Student: What chemical problem does this site on bacterial ribosome-binding factor A pose?

Tutor: It combines a strand surface, flanked by acidic loops, with a helix bearing both charged and greasy side chains. A binder has to cover the hydrocarbon while accommodating the polar groups around it. Every structure and outcome here comes from computation, not measurement.

Student: The target sequence is MSNLLRQNSDGPRRPLRLGAELEREMPGMIREIVDVPTDMIVSVTGVSVTDDLSLAEVFFSVIGQSMTGVALERLLNKNRGKFRTAIAKRFVMRHHPDVKFRYDETPAKAARIEELLKQVRSGDL

The starting design, a 65-residue minibinder with two helices at the interface, is SARRELRRSRRVARDRYLQRYFFREFRYLESLLEAAIARGDRRGVRAVAREYYRRLRAYRRFLRQ

Structure prediction before any mutation:
Amino acid sequence: MSNLLRQNSDGPRRPLRLGAELEREMPGMIREIVDVPTDMIVSVTGVSVTDDLSLAEVFFSVIGQSMTGVALERLLNKNRGKFRTAIAKRFVMRHHPDVKFRYDETPAKAARIEELLKQVRSGDL
Amino acid sequence: SARRELRRSRRVARDRYLQRYFFREFRYLESLLEAAIARGDRRGVRAVAREYYRRLRAYRRFLRQ
């Protein structure tokens, strides 16, 4: 993992680079900070950072049956302080963002569409 | 406050909007596909599949930004 954020005069690029680094690190941080049931696969689908670097919104999806995406969203957001602390330990920054988690339902819908298309190919039509 | 967080960045607002947009698009495509399957409309199924893959590519590009 890169701990270096490029210092330059083009400020808009810093939110994108921080977002990319958080996207890489966040799955591990999630499993370190909250007790995600072992049957659950949590994927970070994107991280969006404000221009002033004060807030990072983490979009995630989940596969598994032990917990709903809505329930996991609540659990993750309950632990926002721990995530901010973990970010502070991993990144050398002047200011560390707060974190907010949002459940991304799009992958679940895509999986359902793929399932229907598979059924058509197997001869139901 | 939650309201002030929503005003902090056009990038965050844009990404929230796009996230909801793609979810709604896939939900709509799912309903169209189910209807085409239910009526045995093979041309309809193929048309929805083409649109689904087009939208899926756009969604994946959004994720890579």

In the first trial, does the binder mutation I37V make binding tighter or looser?

Tutor: Far looser, by prediction. Ile37, on the first helix, rests against the target's Leu116, Val120 and Leu125. Valine is one carbon shorter and may underfill that hydrophobic patch, though the variant has no reliable pose to check. The starting design remains the reference, our best so far.

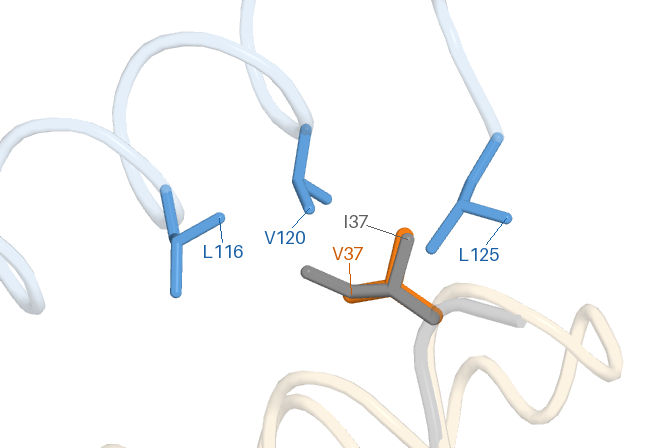
I37V, overlaid on the earlier pose, near target Leu116, Val120 and Leu125, with the old side chain gray, the new orange and the target blue. These views use one predicted model apiece and draw its polar contacts as dashes; the text follows the consensus of the predictions, so the two can differ.

Student: Would E30G, Y52K and Y59H together give a stronger or weaker binder?

Tutor: A much weaker one is predicted, with no dependable placement. In the reference, Glu30 pairs with the target's Lys109 and Arg112, while second-helix Tyr52 and Tyr59 hydrogen-bond to target Glu114 and Asp104, respectively. Glycine also tends to destabilize helices, but no mutation can be singled out.

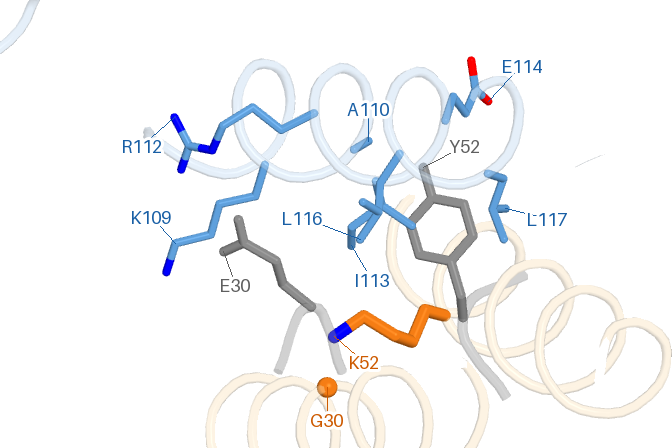
Y52K and E30G near target Lys109, Arg112, Ile113 and Glu114.

Student: What verdict would you give R11L?

Tutor: Strongly unfavourable in the model. Arg11, early in the first helix, lies against the target's Leu16. Leucine might seem a natural partner, yet the variant finds no settled pose. Perhaps arginine's reach or charge matters beside the acidic loop.

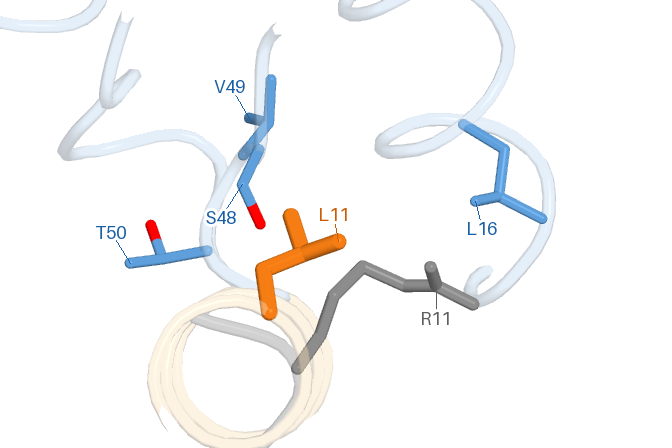
R11L, overlaid on the earlier pose, near target Leu16, Val49 and Thr50.

Student: Consider R16Y with L29D. Do they raise, lower or preserve binding?

Tutor: They lower predicted binding sharply, leaving the pose uncertain. Binder Arg16 forms a salt bridge with target Glu57, and Leu29 grazes target Ile113. A bulky ring over the strands or a charge beside hydrocarbon could each be responsible.

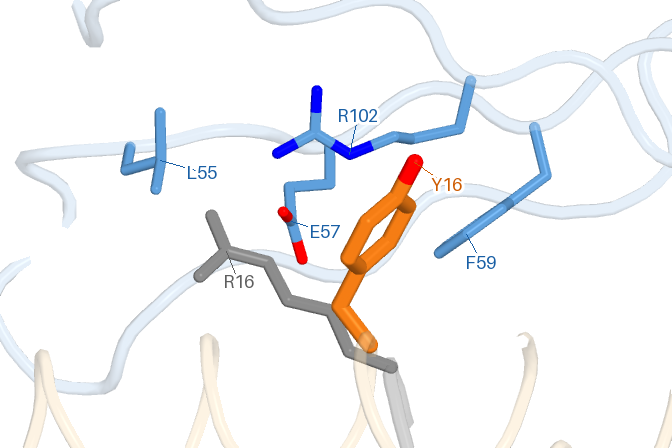
R16Y near target Glu57, Phe59 and Arg102.

Student: Do F23L, A49Q and Y53H bind more tightly or more loosely than the reference?

Tutor: More tightly, the model predicts. Leu23 keeps phenylalanine's contact with target Glu105 and backbone hydrogen bond to Thr106, but leaves Lys109. On the second helix, Gln49 meets target Leu117 as alanine does, while His53 gives up tyrosine's Leu117 contact and hydrogen bond to Glu114.

Elsewhere, binder Gln19 loses its hydrogen bond to target Asp104, and binder Arg8 and Arg27 gain salt bridges to Asp52 and Glu105. Those pairs may help, but the credit can't be divided. This becomes the reference.

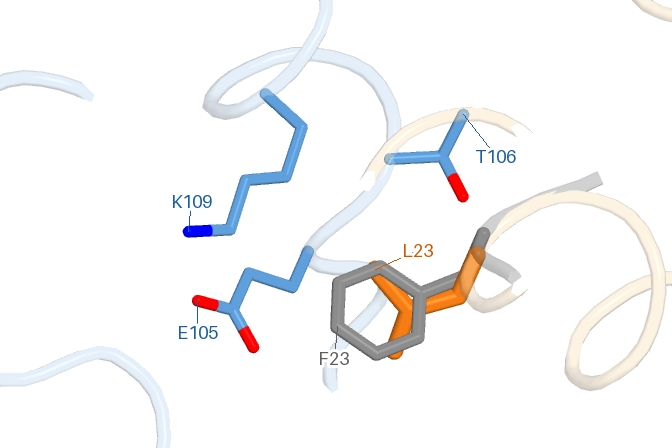
F23L near target Glu105, Thr106 and Lys109.

Student: Stronger or weaker with L23Q and E34N?

Tutor: Stronger, as computed, so both carry forward. Gln23 still lies against target Glu105, and its hydrogen bond now goes to that residue's backbone instead of Thr106. Asn34 only brushes target Leu116, and binder positions 30 and 34 both lose their salt bridges to Arg112. Those bridges appear dispensable, and glutamine may suit this polar spot.

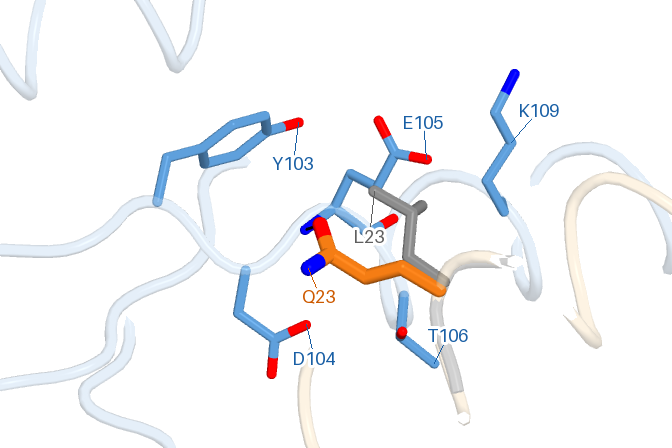
L23Q near target Glu105, Thr106 and Lys109.

Student: Your verdict on R11E, V12F and L29F?

Tutor: Very unfavourable for predicted binding, with no trustworthy pose. In the current reference, Arg11 bonds to the target's Val49 backbone and pairs with Asp51, which glutamate would presumably repel. Phenylalanines could also crowd Val12's place against target Ser48, Thr50 and Glu57, or Leu29's beside Ile113.

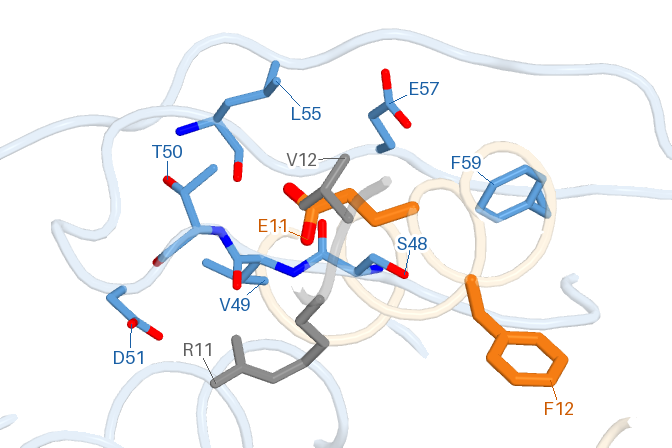
V12F and R11E, overlaid on the earlier pose, near target Ser48, Thr50, Asp51 and Glu57.

Student: Does Y59F raise, lower or preserve binding?

Tutor: It lowers it greatly in the prediction. The ring still sits on the target's Thr106 and Pro107, but without the hydroxyl it cannot hydrogen-bond to Asp104. Despite some new contacts elsewhere, this single mutation suggests that bond is important.

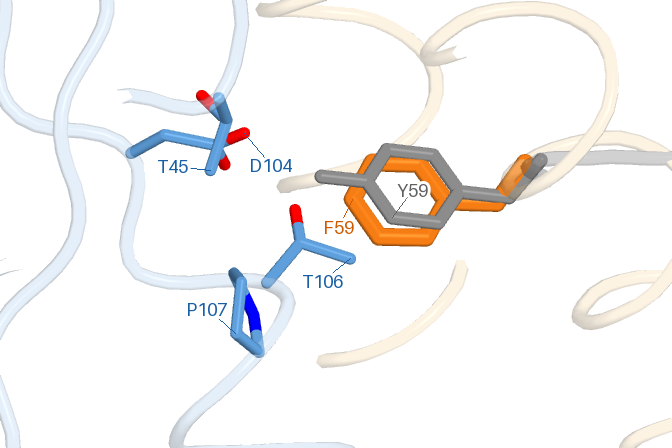
Y59F near target Asp104, Thr106 and Pro107.

Student: Tighter or looser with Q19Y?

Tutor: Tighter, according to the model. Like glutamine, Tyr19 on the first helix contacts the target's Phe59 and Asp104, but it adds hydrogen bonding to the backbone of Thr45 and Gly46. An aromatic ring with a polar tip seems to suit this strand surface, even though binder Gln23 loses its bond to the Glu105 backbone. This is the new reference.

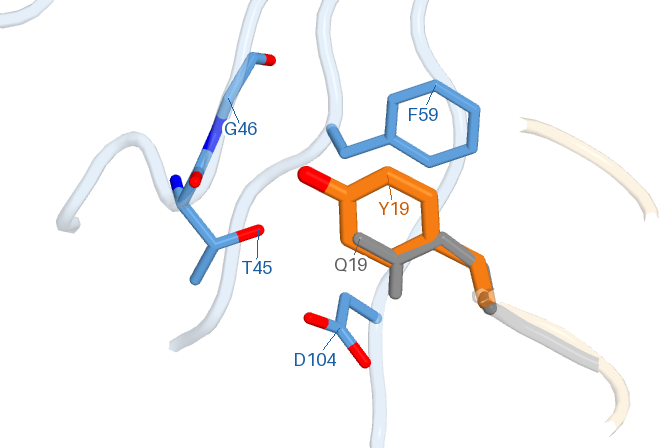
Q19Y near target Thr45, Gly46, Phe59 and Asp104.

Student: Would R11Q, R16K and R27S make it stronger or weaker?

Tutor: Weaker, by prediction. The arginines' salt bridges to target Asp51, Glu57 and Glu105 all disappear, as does the bond to Val49's backbone. Gln11 only skims the loop, Lys16 lies on target Phe59 and Arg102, and Ser27 touches Lys109. Lost charge pairing is a plausible cause, though we can't say which pair counts.

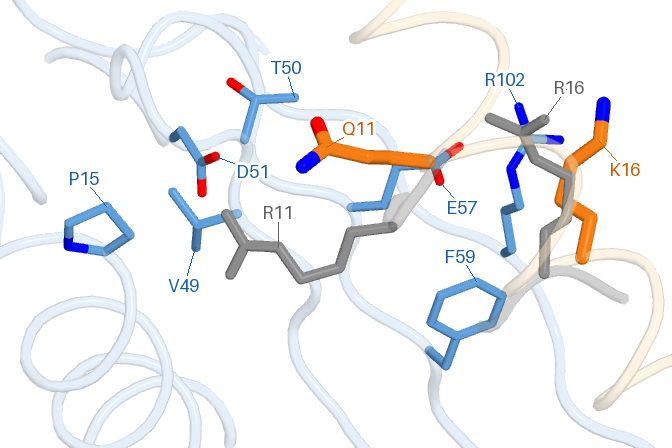
R16K and R11Q near target Asp51, Glu57, Phe59 and Arg102.

Student: How would you judge R16L alone?

Tutor: Neutral; computed binding is about flat, and the reference stays. Leucine loses the salt bridge to target Glu57, but rests on Phe59 and Arg102 and removes a positive charge from beside that arginine. These effects may cancel, so the bridge doesn't look essential.

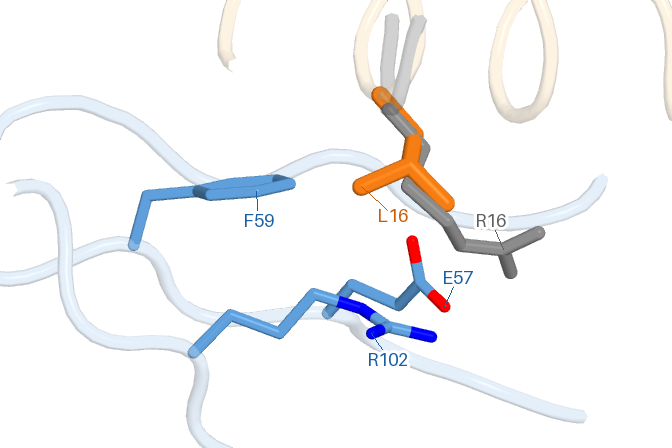
R16L near target Glu57, Phe59 and Arg102.

Student: Consider R8Y, L33I and Y59L. What happens to binding?

Tutor: It is predicted to fall steeply, and no clear pose emerges. Binder Arg8 has only glancing contacts, whereas Leu33 nestles among target Ile113, Leu116 and Leu117, where isoleucine's different branching may fit poorly. Leucine at 59 also lacks the hydroxyl that bonds to target Asp104.

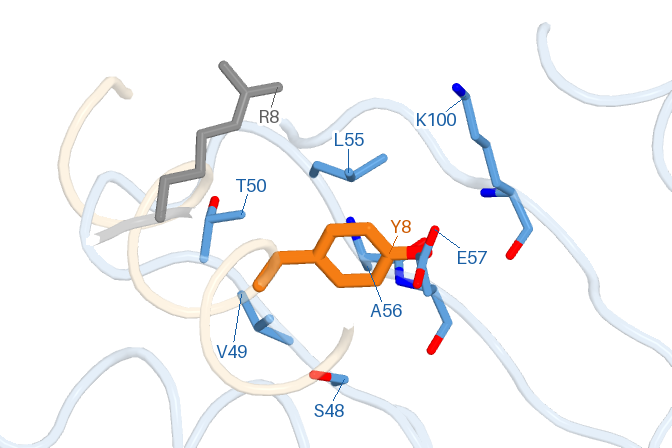
R8Y, overlaid on the earlier pose, near target Ser48, Thr50 and Glu57.

Student: Do R4Y and Q23Y tighten or loosen binding?

Tutor: Neither; the prediction is about the same, so they aren't kept. Binder position 4 has no lasting target contact either way. Tyr23 retains the Glu105 contact and backbone bond to Thr106 and also reaches target Lys109, while binder Arg27 loses its bridge to Glu105. Gains and losses may balance.

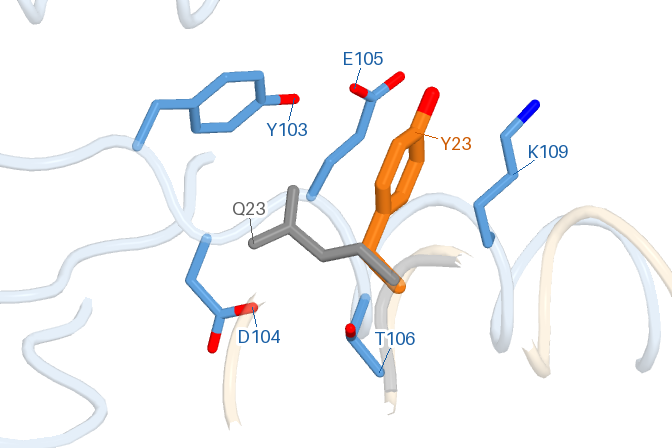
Q23Y near target Glu105, Thr106 and Lys109.

Student: Stronger or weaker with R8Y by itself?

Tutor: Comparable in the model, and the reference stands. Arginine grazes target Thr50 and Asp52, while tyrosine leans on Asp51. That points to L33I, Y59L or both as the trouble in the earlier combination.

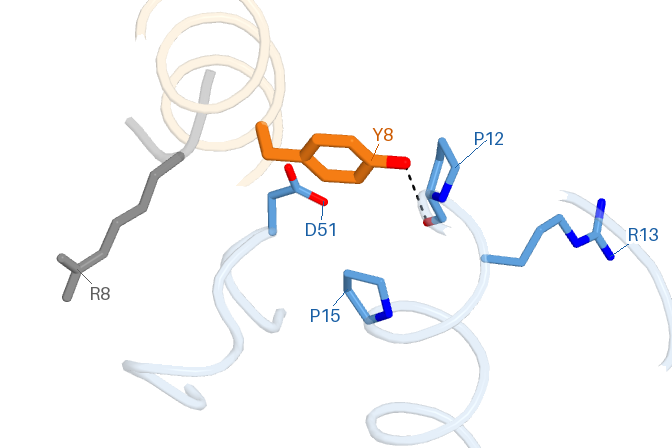
R8Y, with the old binder overlaid on the new pose, near target Pro12, Arg13, Pro15 and Asp51.

Student: What is the verdict on Y59D with L63Y?

Tutor: Highly unfavourable, as modelled. Asp59 loses the bond to target Asp104 and the Pro107 contact, and scarcely reaches Thr106. Tyr63, near the binder's end, loses leucine's contact with target Thr45. Either could hurt, though losing Tyr59 fits the Y59F result.

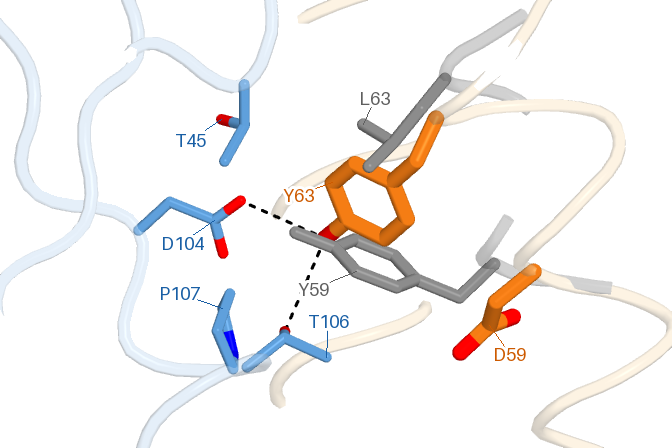
Y59D and L63Y near target Thr45, Asp104, Thr106 and Pro107.

Student: Do R4K, R7A and Q23K raise, lower or preserve binding?

Tutor: They preserve predicted binding, leaving the reference unchanged. Binder position 4 stays clear of the target, and position 7 still just brushes Asp51. Lys23 keeps the contact with target Glu105 without the backbone bond to Thr106. These positions appear tolerant.

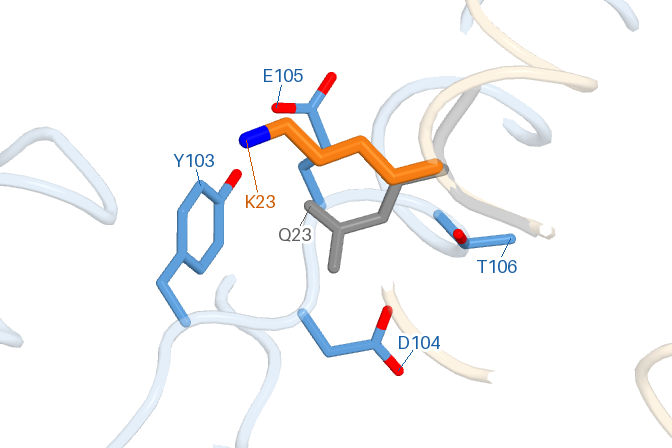
Q23K near target Asp104, Glu105 and Thr106.

Student: Tighter or looser with R8N?

Tutor: Neither, by prediction, so Arg8 stays. Asparagine keeps a faint contact with target Thr50 and drops the one with Asp52. This edge position seems to contribute little.

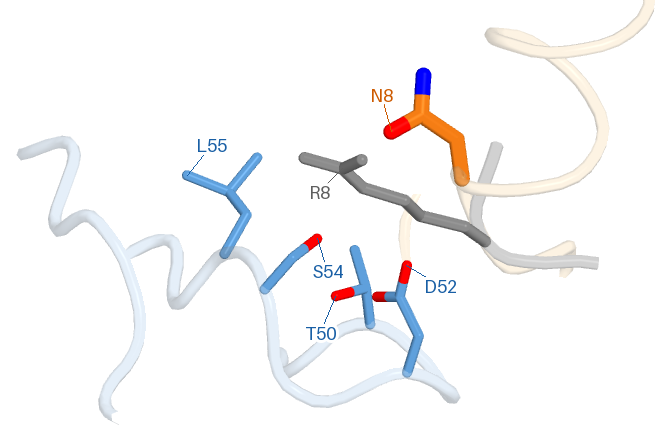
R8N near target Thr50 and Asp52.

Student: Would L33W give a stronger or weaker binder?

Tutor: Far weaker, the model says, with no convincing pose. Tryptophan is hydrophobic too, but is probably too large for leucine's place among target Ile113, Leu116 and Leu117.

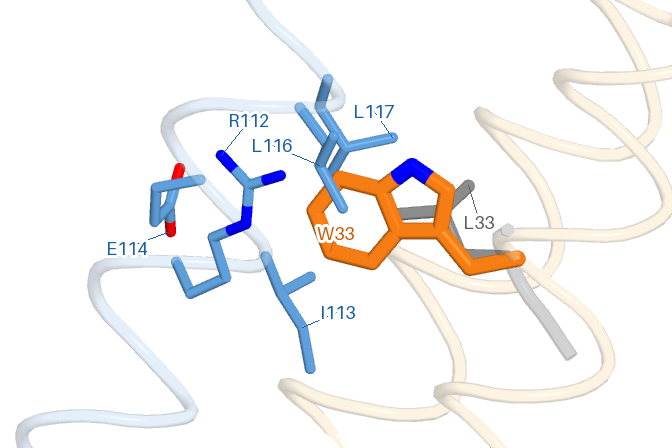
L33W, overlaid on the earlier pose, near target Ile113, Leu116 and Leu117.

Student: And your verdict on E30D with L63F?

Tutor: Strongly unfavourable; predicted binding drops. Asp30 still touches target Ile113 but loses the salt bridge to Lys109, presumably because it is shorter. Phe63 makes only slight contact with target Thr45, where leucine sits snugly. Their effects can't be separated.

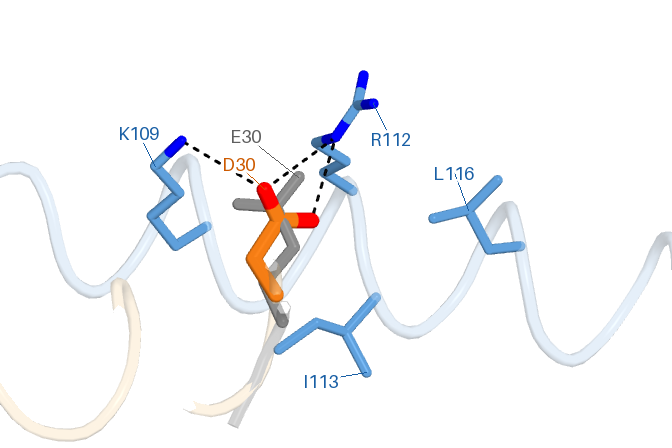
E30D near target Lys109 and Ile113.

Student: Which design is best overall?

Tutor: The one reached with Q19Y, which is predicted to bind far better than the start. It carries Q19Y, F23Q, E34N, A49Q and Y53H.

Its sequence is SARRELRRSRRVARDRYLYRYFQREFRYLESLLNAAIARGDRRGVRAVQREYHRRLRAYRRFLRQ

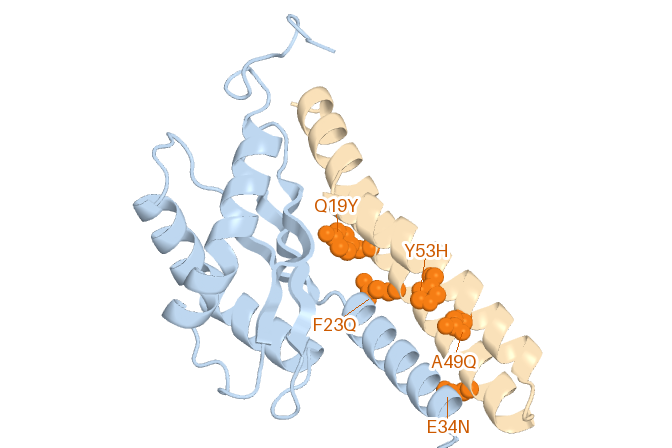
The final complex, with the target pale blue, the binder pale orange and side chains that differ from the start as orange spheres.

Student: So what does this target want from a binder?

Tutor: The predictions favor closely sized aliphatic side chains, Leu33 and Ile37, against the hydrophobic patch around target Leu116. They also favor tyrosines that both pack and hydrogen-bond: Tyr19 at the target's Thr45 and Gly46 backbone, and Tyr59 at Asp104. Binder position 11 does best as arginine, beside target Asp51.

Binder Val12, Glu30, Tyr52 and Leu63 look worth keeping, though the evidence comes only from combined mutations. Positions 4, 7, 8 and 23 allow some variety, and 16 accepts leucine. Avoid enlarging Leu33, shortening Ile37, replacing Arg11 or removing the hydroxyl of Tyr59.